# Designing a minibinder against Roseovarius dihydroxy-acid dehydratase

This site on dihydroxy-acid dehydratase from Roseovarius mixes nonpolar side chains with arginines, serines and exposed backbone. A binder must cover the greasy surface without leaving buried polar groups short of partners. The structures and binding effects described here all came from computation rather than measurement.

Target sequence: MFIWTSERGGVRAIARRTLLGLGMMALAGCLAAPAGKPQAMTAVAFYEGAVVVTGPRGYCVDAASVRRGVSGSFALIASCLSLGQMGGVYADPAVMTVSVLPRVASAQAPDAQAMARALAPAEVRVAQEKDGLAVVQVMQGGDAALPGGDPVHWRAGLVINGHLVGLAVYGPEGQGVSGAEGQALVQALARAMRAASPSS

Starting 80-residue binder: MSEEEEEKAEEMLEKIAKEYGYELLISLLLSFPAIIGIGLSKPVNAEFSIKVNHKGRIIEVRFRKTPDNDFDFLSYEAVQ

Computed backbone of the complex, before any changes:
Amino acid sequence: MFIWTSERGGVRAIARRTLLGLGMMALAGCLAAPAGKPQAMTAVAFYEGAVVVTGPRGYCVDAASVRRGVSGSFALIASCLSLGQMGGVYADPAVMTVSVLPRVASAQAPDAQAMARALAPAEVRVAQEKDGLAVVQVMQGGDAALPGGDPVHWRAGLVINGHLVGLAVYGPEGQGVSGAEGQALVQALARAMRAASPSS
Amino acid sequence: MSEEEEEKAEEMLEKIAKEYGYELLISLLLSFPAIIGIGLSKPVNAEFSIKVNHKGRIIEVRFRKTPDNDFDFLSYEAVQ
């Protein structure tokens, strides 16, 4: 049996076993559209432009979601129309996340099997590697990250200019983005980011 | 963020890769949305942690929320 605890306001750490589950609930707050007027950005640059986050056609960065920090950077992507872009192209409902770690001189293309092991005990169905992009389909957890969404979601990993980049794609419960369309979408996101980021 | 802070973060990630292997960096990467979500609810300078499963070992990674709403690593340790 594992016992969960968390640090609060400078309290010393207590031994933790299943903090990942709590983190998934906190993710729901990060992925929800903010109250008030959302603002679309076409792209956001991290690490002095070494990594540029931009969505596939029809998808934009949520400006309110952007976080930059010593330990890494983060952005959320949703349809440009849902983020208030006038005249935007229709895109299927999806929420994507981009996580970018600090530069690591030894960075290598992620291994899909290593990603699957890191996601245990969640079940991984599809695990593929191609051209430095590792892609996995994860069968649980998407509904914790996106309330009302499908537990099935997609994760991917790649390296851009020495930075490890993690991608996720979430969608509504049922067919579509949880299946083959989500795989295509996460691959398109990776391609968009590679194209927007400078060559090393 | 300062040049010193950037170098410290890079050195910490290299240390993680050397000590625990590259796979732990993948675990951190996949957990980063959770790190952000937890940290958004914390006051400045609060400490918090996540636990990741790496090859049958539970690795605890601790963070402190920085004054600029950024996060830094405090430490990482194996917890079994």

The binder met the target mainly through its first two helices and third strand. Each trial altered the best design so far, called the parent, and was compared with it.

Trial 1. The substitutions were M to R at position 1, L to H at 29, F to L at 71 and Q to V at 80. Binder M1 had touched target G69, L29 lay against target S99, L101 and L164 to G166, F71 hydrogen-bonded to target S71, and Q80 had no lasting contact. Predicted binding was greatly reduced, and no reliable pose emerged. Burying polar histidine in a largely nonpolar patch may have been costly, but it was not tested alone.

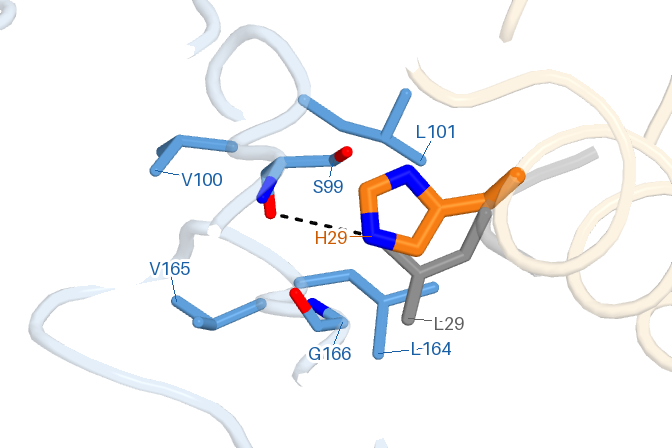
L to H at binder position 29, with the old side chain gray, the new one orange, and target residues including L101 and L164 blue. In every panel, a dashed line is a polar contact in that particular model; the text counts only contacts that most of the models share.

Trial 2. Y to Q at position 22 replaced a ring that touched target A107, Q108 and L164. The modelled interface deteriorated. Glutamine kept a hydrogen bond to the target Q108 backbone and added one to that of S106, but lost A107 and L164 as the binder shifted. In this setting, the extra bond apparently did not repay the lost packing.

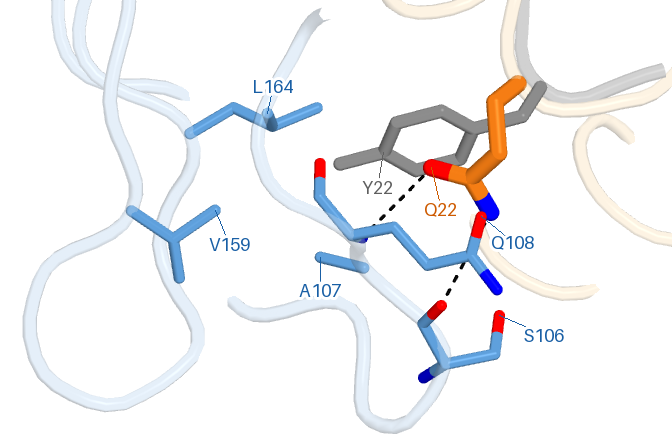
Y to Q at binder position 22, near target S106, Q108 and L164.

Trial 3. L to M at position 40 changed a residue resting against target R67. Predicted binding was improved, and this became the parent. Methionine only grazed R67, while the binder shifted, bringing its E6 against target V70 and loosening contacts with target S71. These contacts do not clearly explain the gain.

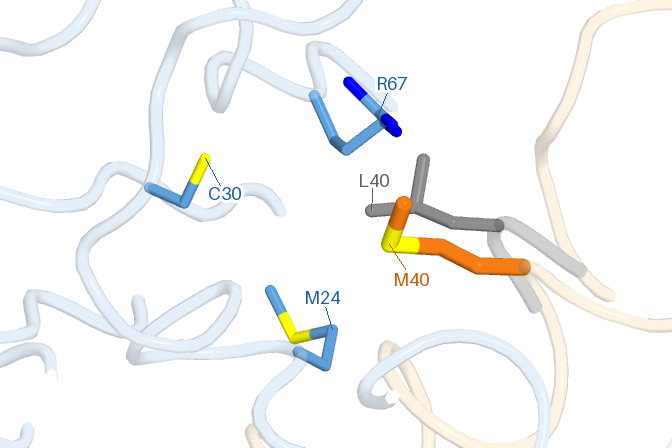
L to M at binder position 40, near target M24, C30 and R67.

Trial 4. A to D at position 34 put a charge where alanine had no consistent target contact. Predicted binding was essentially unchanged, and the parent stayed. The pose shifted, but aspartate also found no steady partner, which may explain its neutrality.

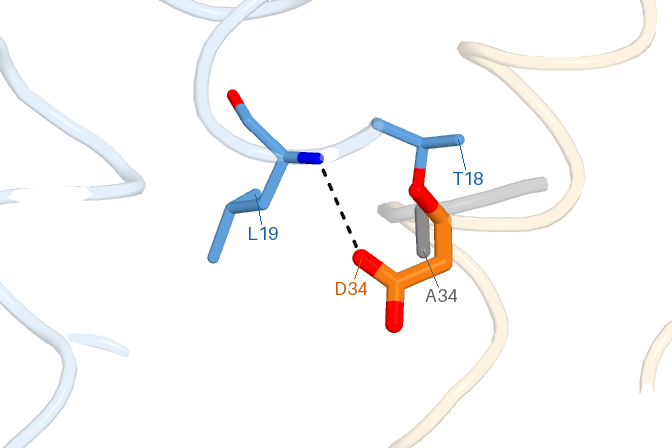
A to D at binder position 34, near target T18 and L19.

Trial 5. E to L at position 6 was paired with A to D at 34. Of the old residues, only E6 had a steady contact, with target V70. The result was expected to be a stronger binder, and both substitutions were carried forward. Leucine reached target Y47 as well as V70, while D34 remained unengaged. Since D34 alone had been neutral, leucine probably supplied the gain by covering nonpolar surface poorly suited to a carboxylate.

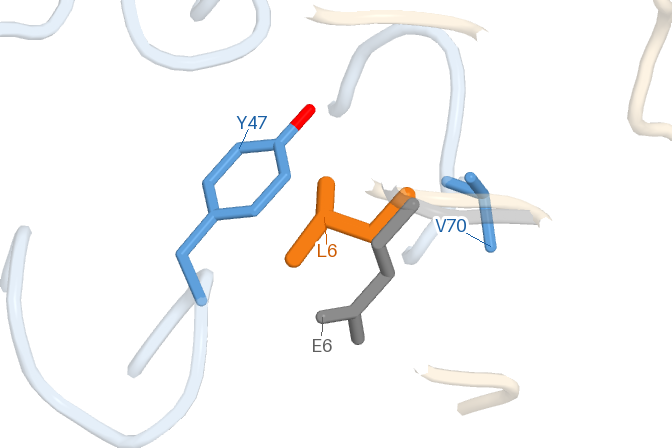
E to L at binder position 6, beside target Y47 and V70.

Trial 6. F to L at position 73 removed a ring lying against target S71. The modelled interface held steady, and the parent was retained. L73 made a backbone hydrogen bond to that serine, suggesting that the ring was dispensable.

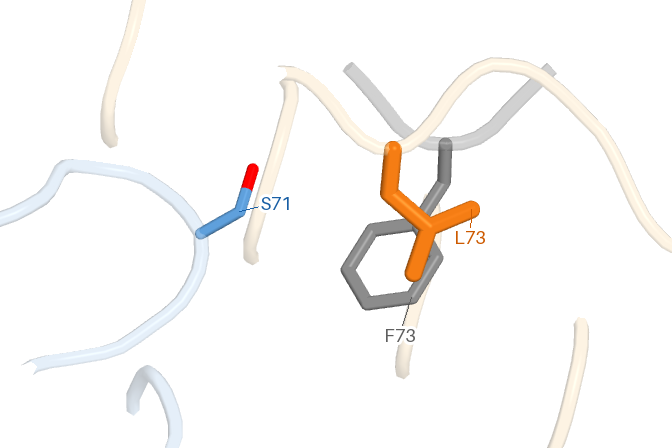
F to L at binder position 73, beside target S71.

Trial 7. This trial combined I to V at position 26, D to E at 70, F to N at 71 and D to S at 72. Isoleucine had touched target P110, A114 and M115, and the other three ran along target G69 to S71. Predicted binding was about the same, so none was kept. Valine lost A114, E70 touched target R68 and G69, N71 maintained backbone bonding to target S71, and S72 brushed target V70. Reliance on backbone bonds may make this strand tolerant.

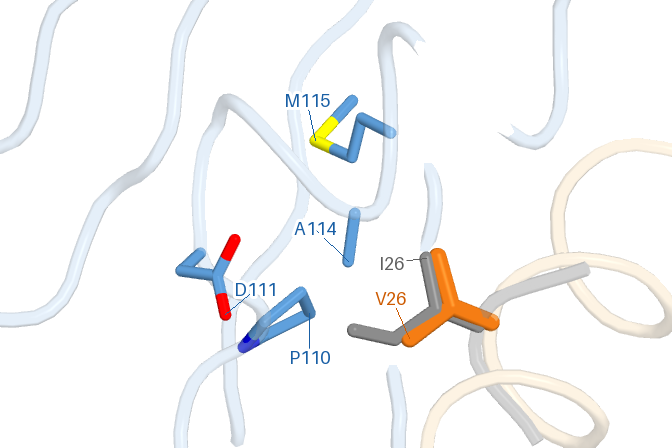
I to V at binder position 26, near target P110, A114 and M115.

Trial 8. L to Y at position 6 enlarged the residue covering target Y47 and V70. Predicted binding was unchanged, and leucine stayed. Tyrosine touched the same pair, so either an aliphatic or an aromatic surface seemed sufficient.

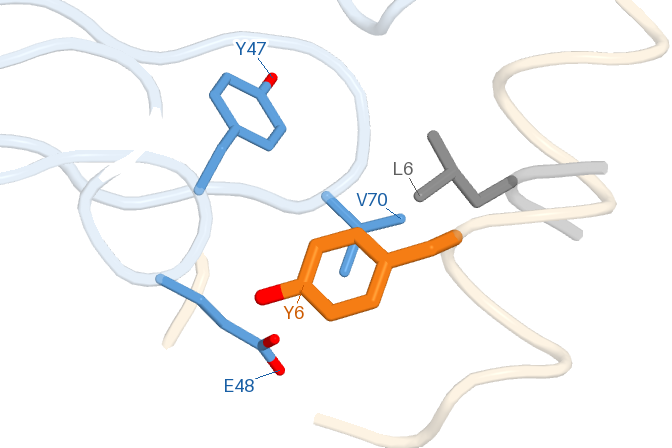
L to Y at binder position 6, near target Y47, E48 and V70.

Trial 9. M to F at position 1 altered another contact with target Y47 and V70. This variant was expected to be a much weaker binder. Phenylalanine touched target G69 and V70, and the binder adopted a different pose. A rigid ring perhaps could not fit where flexible methionine had.

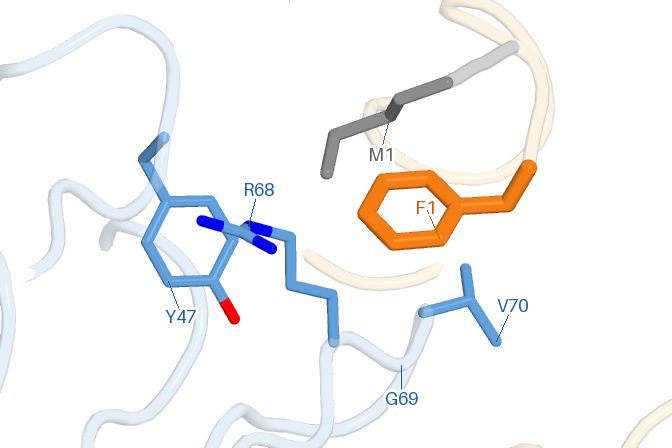
M to F at binder position 1, near target Y47, G69 and V70.

Trial 10. L to M at position 25 came with P to Q at 33. Leucine had contacted target V104 and L164, and proline target F74. Predicted binding was reduced. Glutamine kept F74 and hydrogen-bonded to target T97 and Y170, but methionine lost V104 and the pose shifted. Lost packing and the cost of stripping water from an amide may have outweighed the new bonds, though neither substitution was isolated.

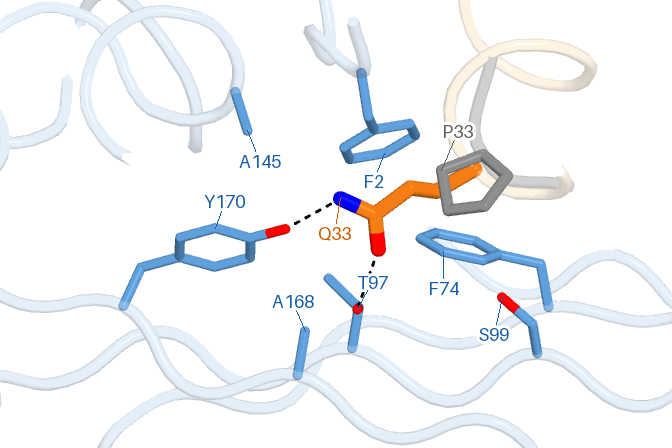
P to Q at binder position 33, near target F74, T97 and Y170.

Trial 11. Y to T at position 22 accompanied L to Y at 29. The old tyrosine had touched target A107, Q108 and L164, and the leucine sat in the target patch around L101 and V165. The modelled interface deteriorated sharply. Threonine only skimmed target S106 and Q108, while Y29 gained target G157 and lost S99. Poor reach at 22, crowding at 29, or both could be responsible.

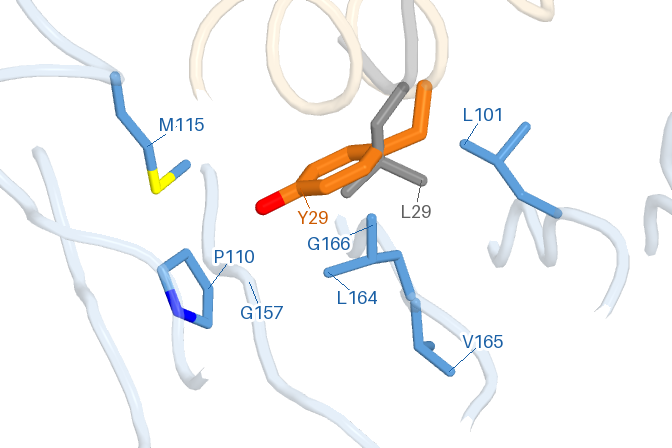
L to Y at binder position 29, near target L101, G157 and L164.

Trial 12. The substitutions were E to Q at position 10, which lay against target R103, and N to E at 69, which grazed target R67. Predicted binding was effectively unchanged, and neither was adopted. Both contacts persisted. Neither glutamate formed a salt bridge, which may be why moving the charge mattered little.

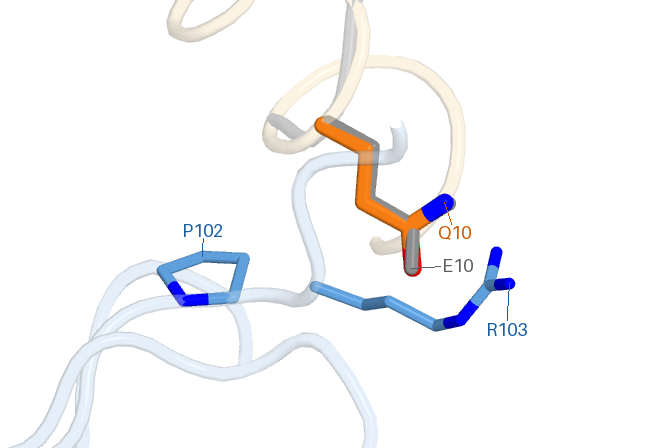
E to Q at binder position 10, beside target P102 and R103.

Trial 13. E to G at position 5 removed a side chain touching target V70. The modelled interface was about as good as before, and the parent stood. Glycine scarcely reached V70, suggesting that this contact had contributed little.

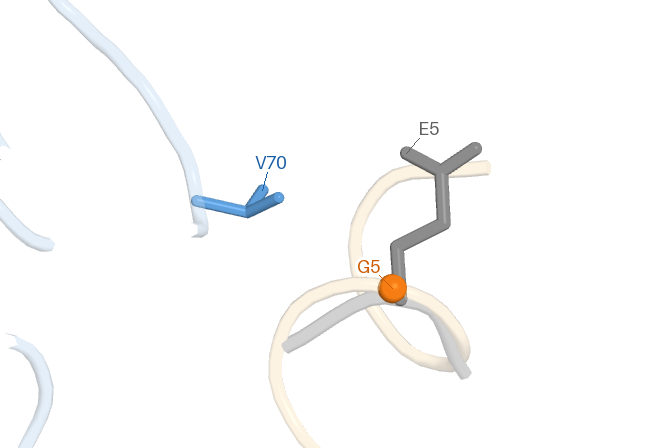
E to G at binder position 5, beside target V70.

Trial 14. The substitutions were Y to Q at position 22, F to W at 32, M to L at 40 and F to L at 73. Binder Y22 had touched target A107, Q108 and L164; F32 covered target G72, S73, S99 and L101; M40 grazed target R67; and F73 met target S71. Predicted binding was improved, and all four entered the parent. In a shifted pose, tryptophan lay against target S71, G72 and S99 and hydrogen-bonded to the S73 backbone. Q22 bonded to the target Q108 backbone, L40 grazed R67, and the L73 backbone bonded to S71. Tryptophan's ring NH, which phenylalanine lacks, is a plausible cause, since earlier trials had not favored the other three residues. It was never tested alone, however.

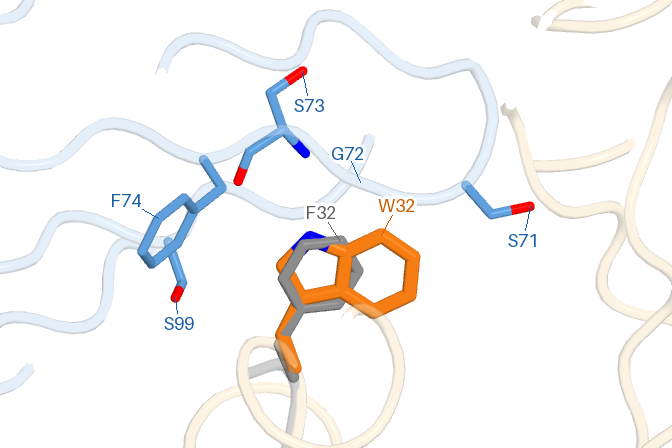
F to W at binder position 32, near target S71, S73 and S99, with the old binder laid onto the new pose.

Trial 15. A to S at position 17 was combined with D to N at 70. Alanine had lightly touched target V104 and S106, while aspartate contacted target G69 and V70 and hydrogen-bonded to the latter's backbone. A much weaker binder was predicted. Serine bonded to S106, but asparagine lost steady contact as the pose shifted. Releasing the strand's hold may have hurt, although serine could also have driven the shift.

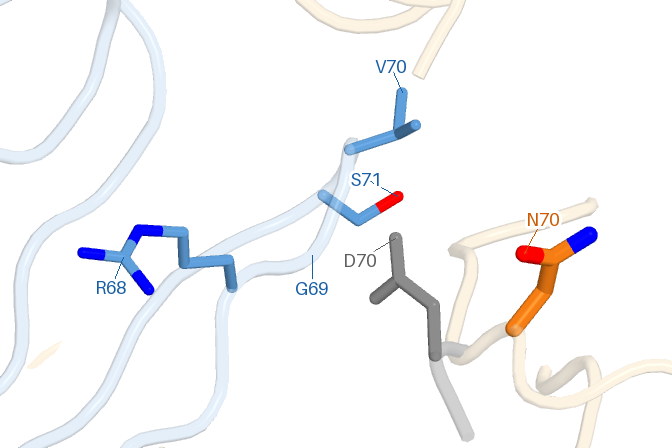
D to N at binder position 70, near target G69, V70 and S71.

Trial 16. D to Y at position 34 came with N to F at 69. In this parent, aspartate touched target G23 and asparagine brushed target R67. The modelled interface deteriorated greatly. The binder sat differently, with tyrosine lacking a stable partner and phenylalanine against target R117. Either bulky ring may have disfavored the earlier arrangement.

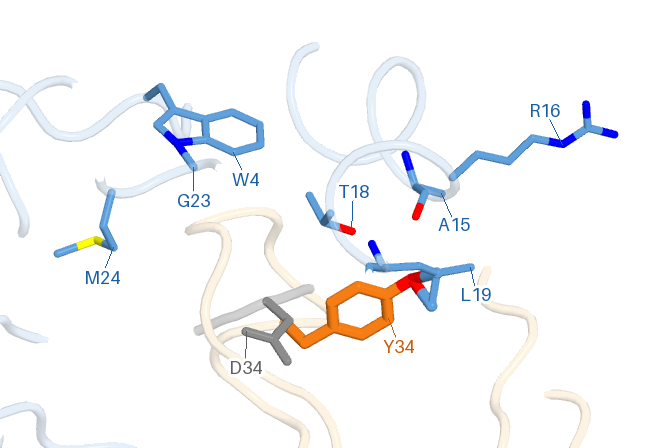
D to Y at binder position 34, near target L19, G23 and M24.

The best design came from trial 14 and was expected to be a much stronger binder than the start. It carried E to L at position 6, Y to Q at 22, F to W at 32, A to D at 34 and F to L at 73, with position 40 back to leucine.

Final sequence: MSEEELEKAEEMLEKIAKEYGQELLISLLLSWPDIIGIGLSKPVNAEFSIKVNHKGRIIEVRFRKTPDNDFDLLSYEAVQ

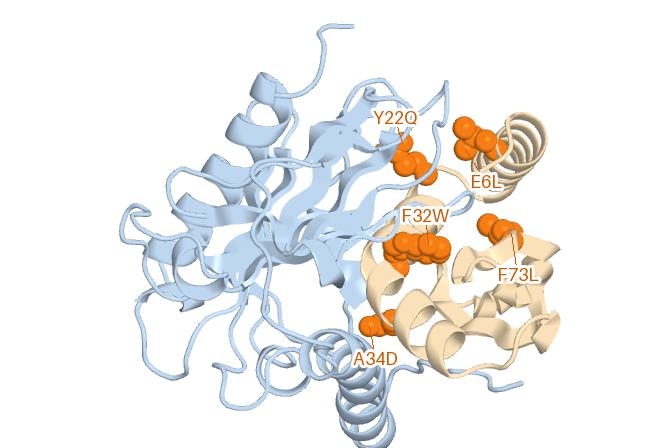
The final complex, with the target pale blue, the binder pale orange, and side chains that differ from the start as orange spheres.

The predictions favor a nonpolar face on the binder's second helix, with L25, I26, L29 and L30 covering target L101, V104, M115 and L164, and P33 and I36 against target F74. Binder position 6 favors leucine or tyrosine against target Y47, and position 32 a large aromatic, probably best as tryptophan. Around this core, the best model retained polar links from binder E14 to target S106, Q22 to target Q108, E23 to target R117, D70 to target V70, and the third strand's backbone to target S71. At binder position 22, tyrosine outperformed glutamine when compared directly.

The predictions disfavor phenylalanine at binder position 1. Less certainly, because these substitutions came in combinations, they argue against histidine or tyrosine at 29, threonine at 22, losing the contact at 70, and aromatics at 34 and 69. New hydrogen bonds did not reliably compensate for lost packing in these models.